# A nanobody against a Bacillus cereus group conjugal transfer protein

## The starting interface

The starting design was a 113-residue nanobody (VHH), set with all three CDR loops against a conjugal transfer protein from the Bacillus cereus group, or possibly one domain of it. All structures and outcomes here were computed, and none was checked by experiment.

Target sequence: MSLEQAQEFINSYLAAGIATFNNRDIKYVKTFIEPNSAELKNISDYLVTLEKKGIKEDLIGADVLNVSKVSENVYNINVFSKYNISFNNGETKRFQSYNVVYQVVQKNNSILLRKNVKEDLVEKRDL

Starting nanobody: QVQLQESGGGLVQPGGSLRLSCAASGTDLSLFNNGWYRQAPGKERELVASIIRYGSPNYAESVEGRFTISRDNVKNTLYLQMNSLKPEDTAMYYCRDNWSDSWGQGTQVTVSS

In silico complex, binder last:
Amino acid sequence: MSLEQAQEFINSYLAAGIATFNNRDIKYVKTFIEPNSAELKNISDYLVTLEKKGIKEDLIGADVLNVSKVSENVYNINVFSKYNISFNNGETKRFQSYNVVYQVVQKNNSILLRKNVKEDLVEKRDL
Amino acid sequence: QVQLQESGGGLVQPGGSLRLSCAASGTDLSLFNNGWYRQAPGKERELVASIIRYGSPNYAESVEGRFTISRDNVKNTLYLQMNSLKPEDTAMYYCRDNWSDSWGQGTQVTVSS
């Protein structure tokens, strides 16, 4: 898997994630994720939290830092991503940035998310 | 003021179970990567388990399959279910709020025969 392939997947996956979060509908991201992955339930549970807290997420940017092979067809993608997040229907706004490691499976021209391996908060700032 | 209150520790035999709780006020645990850490005597504090925004929880290799982290967003409480406890799990257990960089006081877990 090349950096360009990884960046293209991450851009599409995170955009679908934002659509999922802001529309409260897992349909937008579901096709990017392995069918048996626990991540589908994790995202569904997160949608409940987003609704209760009046949260919206805005992706500012995401950069693939590196790609490492874990095993045949399995890769870890290290990503630095930045978000503006609003709470309580816009009463509070914050900037948050993360280092995230995504594990993906690539077969032929298909890439699917398997799991989030690690997520570290890098910067947090009230806006 | 952020306040984190751990509870549920105690003395237990090997193979036993404990459930730790971390009740939080002044912060919202549902929004960030929060977790449980532990510190054994003479060792550095280490991550045991973390719950992330919307991904699968992360676990230290030594506890995977035995411990389960969860969160109750209504009660603003983080939990650690510890099963199949081993003497090596003996430590002070802390929860952390990553937004405020705050720590709880800790709860002692002692596993001995």

Numbering is sequential along each chain and follows no antibody scheme. In CDR1, Asp28 paired with target Lys53, Leu31 lay against target Ile55 and Phe87, and Asn33 hydrogen-bonded to target Glu119. In CDR2, Arg53 and Tyr54 sat among aromatic target residues. In CDR3, Trp99 rested on target Arg94 and Asp101 paired with target Lys124. Each variant was made from, and compared with, the working design, meaning the best one so far.

## The aromatic and acidic patch and its flanks

R53S in CDR2 sharply decreased predicted affinity, leaving no reliable pose. Arginine had packed on target Tyr46, Tyr98 and Glu119 and formed salt bridges with Glu57 and Glu119. Serine probably lacked both the reach and the charge to replace it.

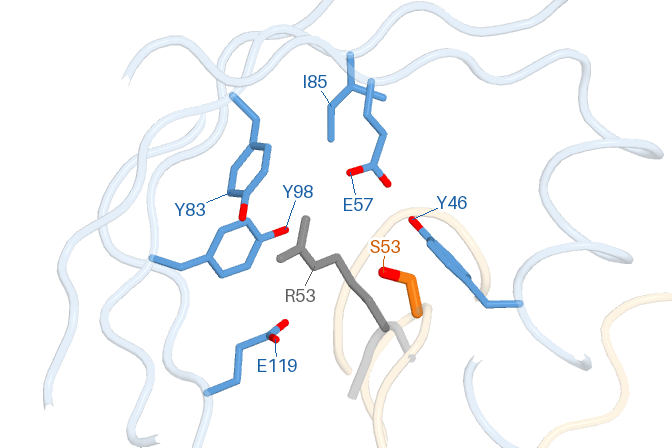
R53S overlaid on the earlier pose near target Tyr46, Glu57, Tyr98 and Glu119, with the old side chain gray, the new one orange and target residues blue. These views use one predicted model apiece and draw its polar contacts as dashes; some don't hold up in repeat predictions, and the text doesn't count them.

With L31G in CDR1, predicted affinity was lower and the binder could not be placed with confidence. Glycine has no side chain to fill leucine's space against target Ile55 and Phe87, which suggested that this hydrophobic contact mattered.

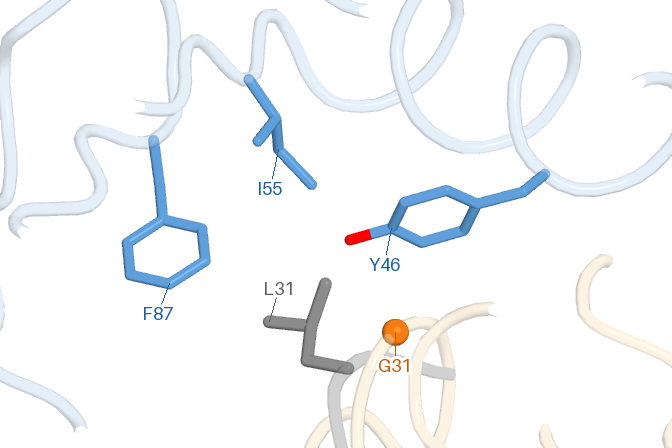
L31G overlaid on the earlier pose near target Tyr46, Ile55 and Phe87.

I52D in CDR2 was predicted to diminish binding greatly, and no dependable pose emerged. Isoleucine had packed against target Glu119, so aspartate likely exchanged that contact for repulsion between two acids.

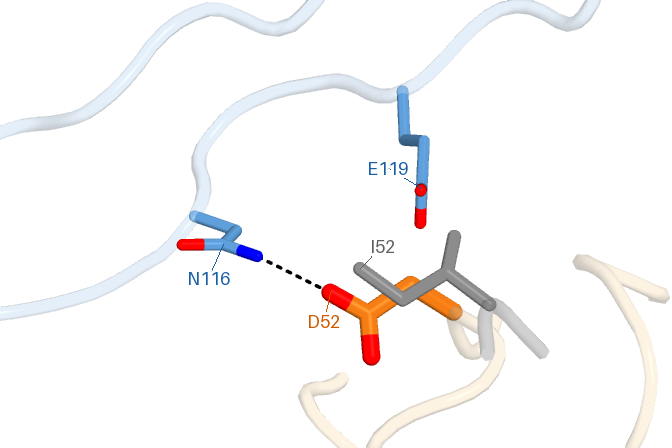
I52D with target Asn116 and Glu119.

## Contacts around target Lys124, Val117 and Asn42

Predicted affinity decreased with D101N in CDR3. Aspartate had formed a salt bridge with target Lys124, whereas the similarly sized but neutral asparagine held no stable contact, pointing to a role for the charge. Binder Arg53 gained a hydrogen bond to target Tyr98, but binder Asn98 lost its backbone bond to Lys124, and Asp28 stopped packing on target Lys53.

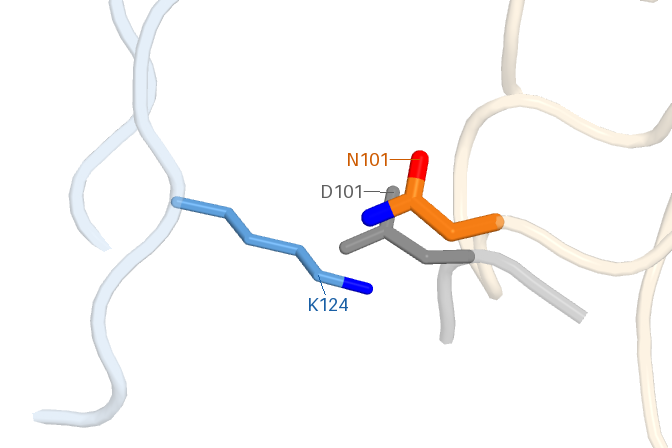
D101N with target Lys124.

The modelled interface deteriorated with N58I in CDR2, and the pose became uncertain. Asparagine had only grazed target Val117, Lys118 and Glu119, so lost contacts did not explain the result.

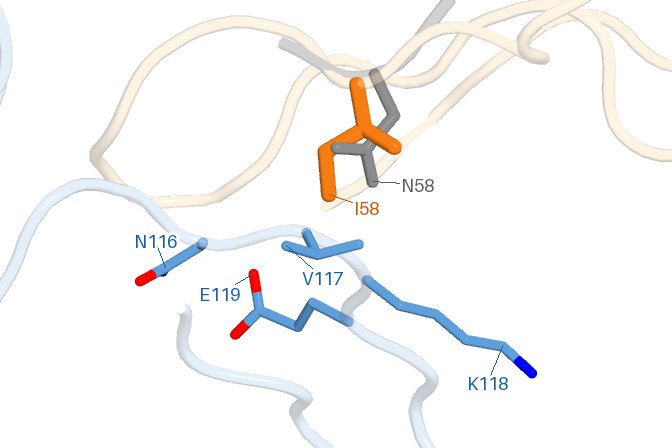
N58I with target Asn116, Val117, Lys118 and Glu119.

Combining L31D in CDR1 with G55L in CDR2 gave much lower predicted affinity and no trustworthy pose. The first mutation brought a charge to the hydrophobic contact with target Ile55 and Phe87. The second added bulk where glycine had skimmed target Glu39, Asn42 and Asn116. Either could have been responsible.

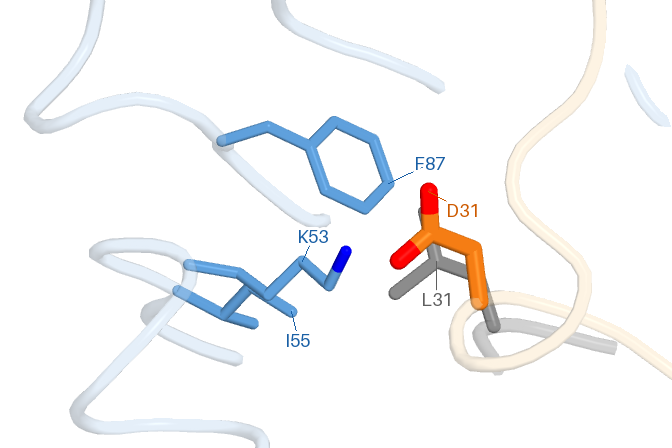
L31D overlaid on the earlier pose near target Lys53, Ile55 and Phe87.

N33R in CDR1, together with G55I, was predicted to diminish binding severely, again without a settled pose. The pair replaced the asparagine that had bonded to the side chain and backbone of target Glu119, and put a branched residue in place of glycine. Crowding was plausible, but the two effects could not be separated.

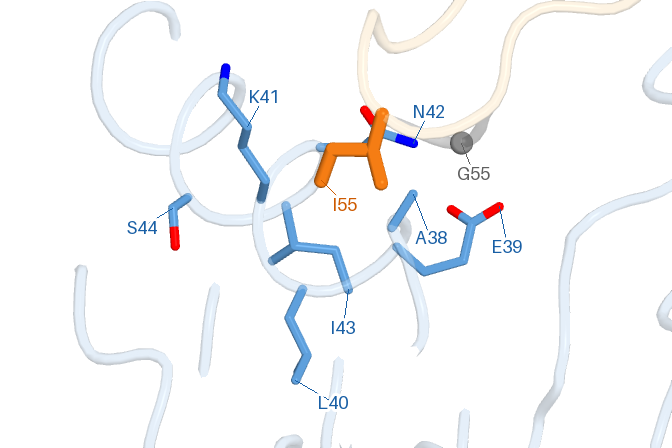
G55I overlaid on the earlier pose near target Glu39, Asn42 and Ile43.

S56N in CDR2 caused a large decrease in predicted affinity, and the binder had no well-defined placement. Serine had made only glancing contact with target Asn42 and Asn116, so there may have been little room for a larger residue.

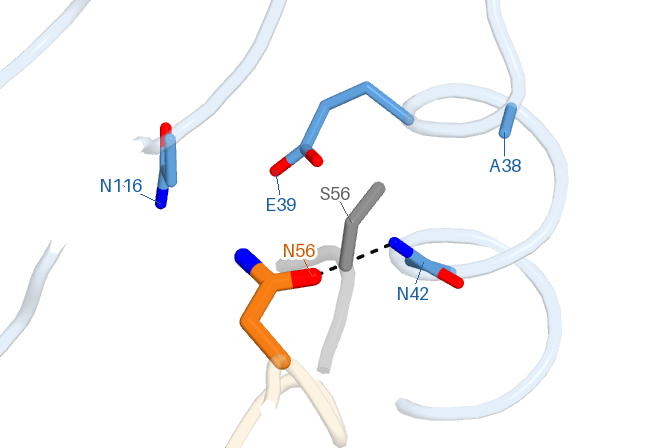
S56N with target Glu39, Asn42 and Asn116.

## CDR1 and CDR3 at the target strands and Lys53

With N33P, predicted affinity was much higher. Proline gave up asparagine's hydrogen bonds to target Glu119 and instead packed on Tyr98 and Glu119. Nearby, binder Ser30 gained a hydrogen bond to target Lys53, the Leu31 backbone bonded to target Gln96, and Phe32 shifted from Gln96 to target Leu121. The rigid ring may have both supplied a nonpolar surface and held CDR1 in a suitable shape. This variant became the working design.

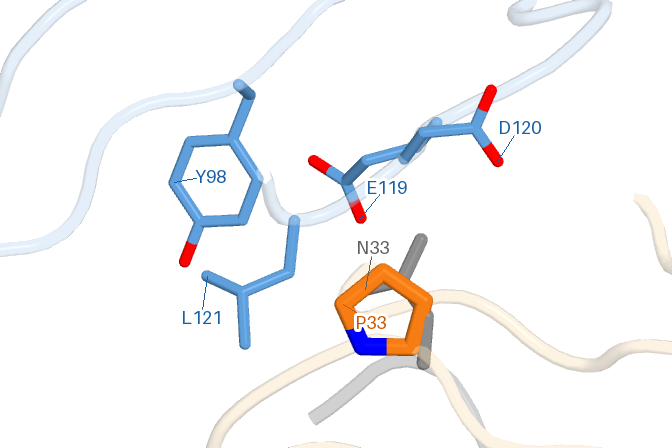
N33P with target Tyr98, Glu119 and Leu121.

D28H in CDR1 was predicted to diminish binding. Histidine still packed on target Lys53 and hydrogen-bonded to it, but aspartate's salt bridge was gone, as was the bond from binder Ser30. A largely neutral ring appeared to be a poorer partner for lysine than an acid.

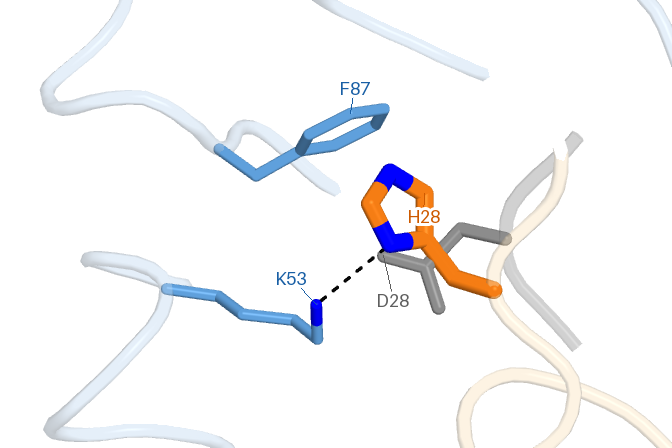
D28H with target Lys53 and Phe87.

The modelled interface deteriorated markedly with D101F. The salt bridge to target Lys124 gave way to a faint contact with Leu121. Binder Leu31 gained packing on target Lys53, but CDR1 lost the Ser30 and Leu31 hydrogen bonds and the packing of Pro33 on target Tyr98. As with asparagine, removing the charge seemed costly, and the added bulk may have disturbed CDR1.

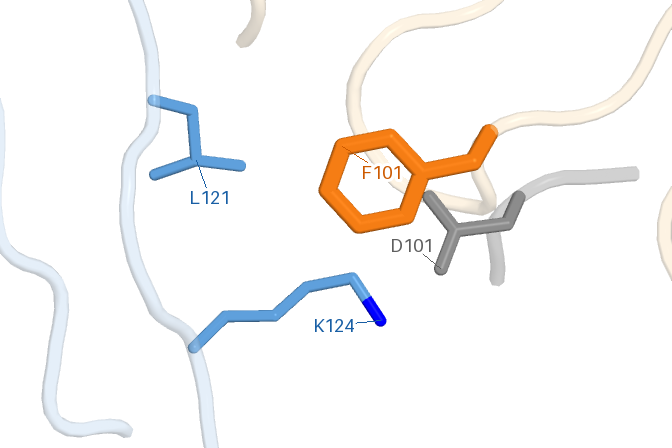
D101F with target Leu121 and Lys124.

## Around target Glu57 and the Asn116–Glu119 strand

Predicted affinity increased with Y54R in CDR2. Tyrosine had packed on target Phe21, Ile43 and Tyr46, with a backbone hydrogen bond to Asn116. Arginine kept the Phe21 and Tyr46 contacts and added a salt bridge with Glu57, probably because its long chain could lie against the rings while its tip reached the acid.

Elsewhere, binder Pro33, Ser56 and framework Asn73 gained contacts with target Leu121, Asn42 and Thr49, respectively. Binder Arg53 lost its packing on Tyr46 and a backbone bond to Glu119. Y54R was carried forward.

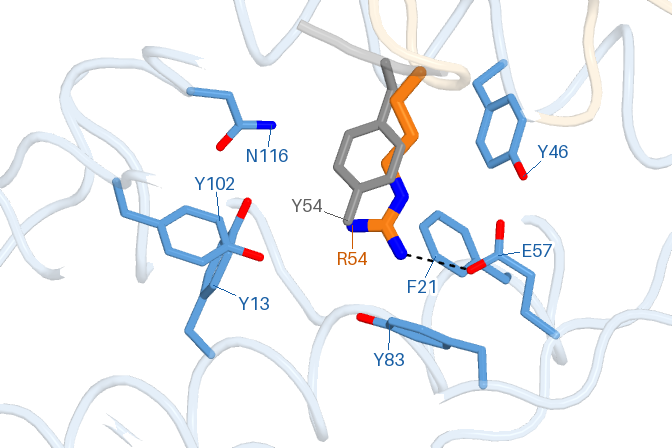
Y54R with target Phe21, Tyr46, Glu57 and Asn116.

F32R in CDR1 and I52M in CDR2 were together predicted to boost binding. Isoleucine had packed on target Asn116 and Glu119, and the longer, flexible methionine also covered Val117 and Lys118. Arg32 lost phenylalanine's contact with target Leu121 and sat near the like-charged Arg94.

Binder Leu31 traded target Phe87 and its bond to Gln96 for Tyr46 and Thr49. Arg53 regained its backbone bond to Glu119, while Ser30 lost its bond to target Lys53. Methionine's wider packing was a plausible explanation, but neither mutation was tested alone. Both entered the working design.

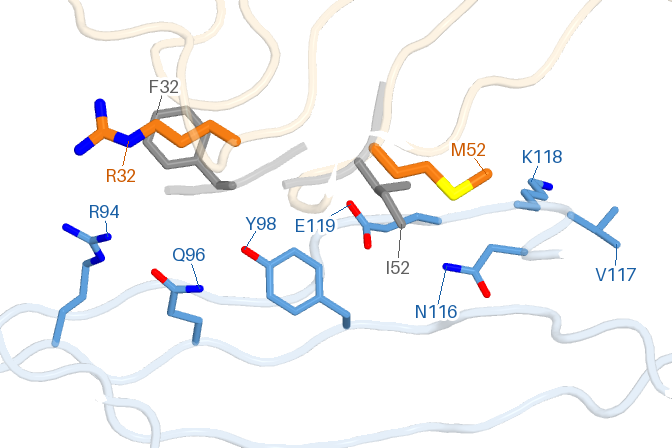
I52M and F32R with target Arg94 and the stretch from Asn116 to Glu119.

N58S left predicted affinity essentially unchanged. Serine hydrogen-bonded to the backbone of target Val117, which asparagine had only brushed, and the backbone of binder Trp99 bonded to target Lys124. The bonds may simply have replaced equivalent ones with water. The mutation was not retained.

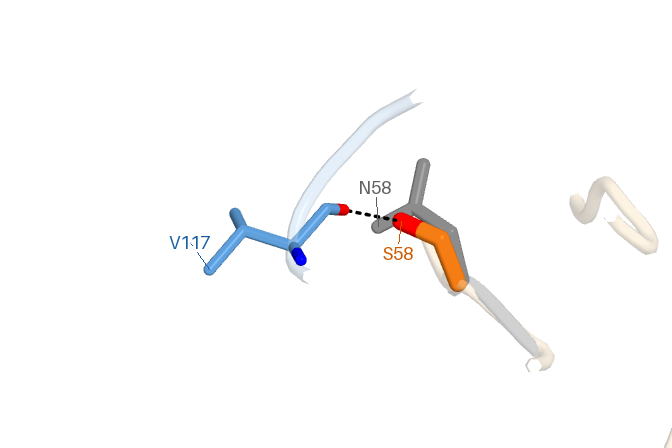
N58S with target Val117.

Predicted affinity was far lower with S56R. In the working design, serine hydrogen-bonded to target Glu39 and Asn116. Arginine packed on Asn42 and Asn116 and bonded to the Asn116 backbone, but lost Glu39. Binder Met52 also came away from Asn116 and Val117, and Leu31 from Thr49. Gains by binder Leu31, Arg53 and Trp99 with target Phe87, Glu57 and Lys124, respectively, did not compensate. Together with S56N, this suggested a site suited to a small residue.

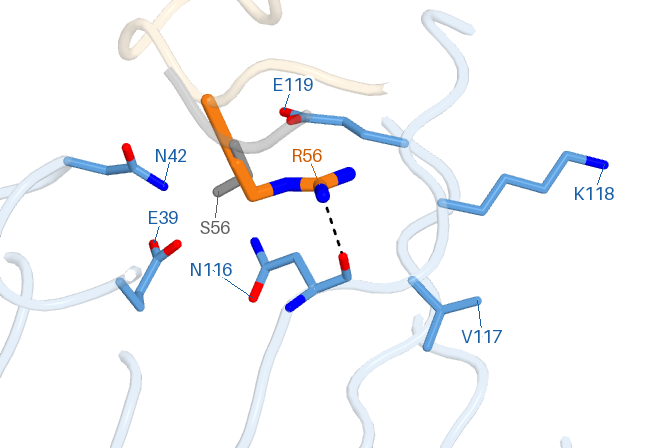
S56R with target Glu39, Asn42, Asn116 and Val117.

R53P decreased predicted affinity steeply and yielded no credible pose. Arginine had hydrogen-bonded to target Tyr83, packed on Tyr98, and engaged Glu119 through packing, a salt bridge and a backbone bond. Like serine, proline lacked the long, charged side chain, which was the likely shared cause.

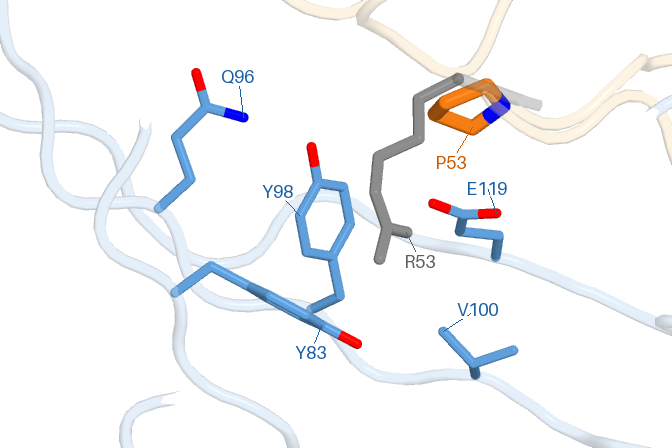
R53P with target Tyr83, Tyr98 and Glu119.

## The resulting interface

The best design carried F32R, N33P, I52M and Y54R. Its interface was modelled with confidence, and its predicted affinity was far higher than that of the starting design.

Final nanobody: QVQLQESGGGLVQPGGSLRLSCAASGTDLSLRPNGWYRQAPGKERELVASIMRRGSPNYAESVEGRFTISRDNVKNTLYLQMNSLKPEDTAMYYCRDNWSDSWGQGTQVTVSS

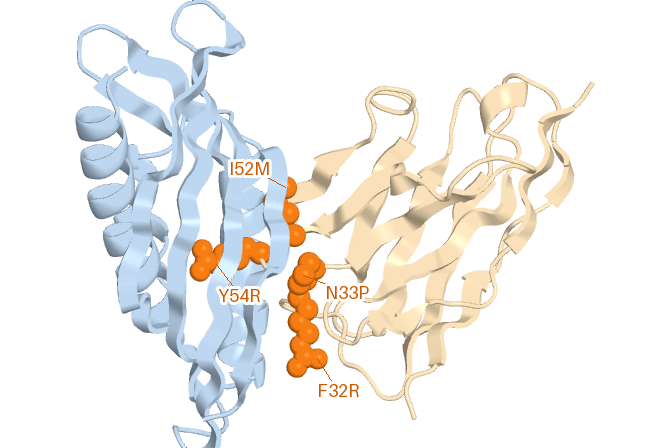
The final complex, with the target pale blue, the binder pale orange and side chains that differ from the start as orange spheres.

The predictions favored a CDR2 matched to the target's aromatic and acidic patch: arginine at binder position 53 for Tyr83, Tyr98 and Glu119, and arginine at 54 for Phe21, Tyr46 and Glu57. Beside these, they favored a nonpolar residue at 52 along the Asn116–Glu119 strand and a small serine at 56 near Glu39 and Asn116.

Outside CDR2, the preferred residues were proline at 33, leucine at 31 against target Tyr46, Thr49 and Ile55, and aspartates at 28 and 101 for target Lys53 and Lys124. Binder Trp99 packed on target Arg94, Gln96, Leu121 and Lys124 but was never varied, and the separate value of Arg32 remained unknown.

The predictions argued against shortening Arg53, placing an acid at 52, enlarging Ser56, removing the Leu31 side chain or neutralizing either aspartate. Position 58 accepted asparagine or serine but disfavored isoleucine. Bulky residues at 55 appeared only in paired mutations, both with much lower predicted affinity, so glycine remained the cautious choice.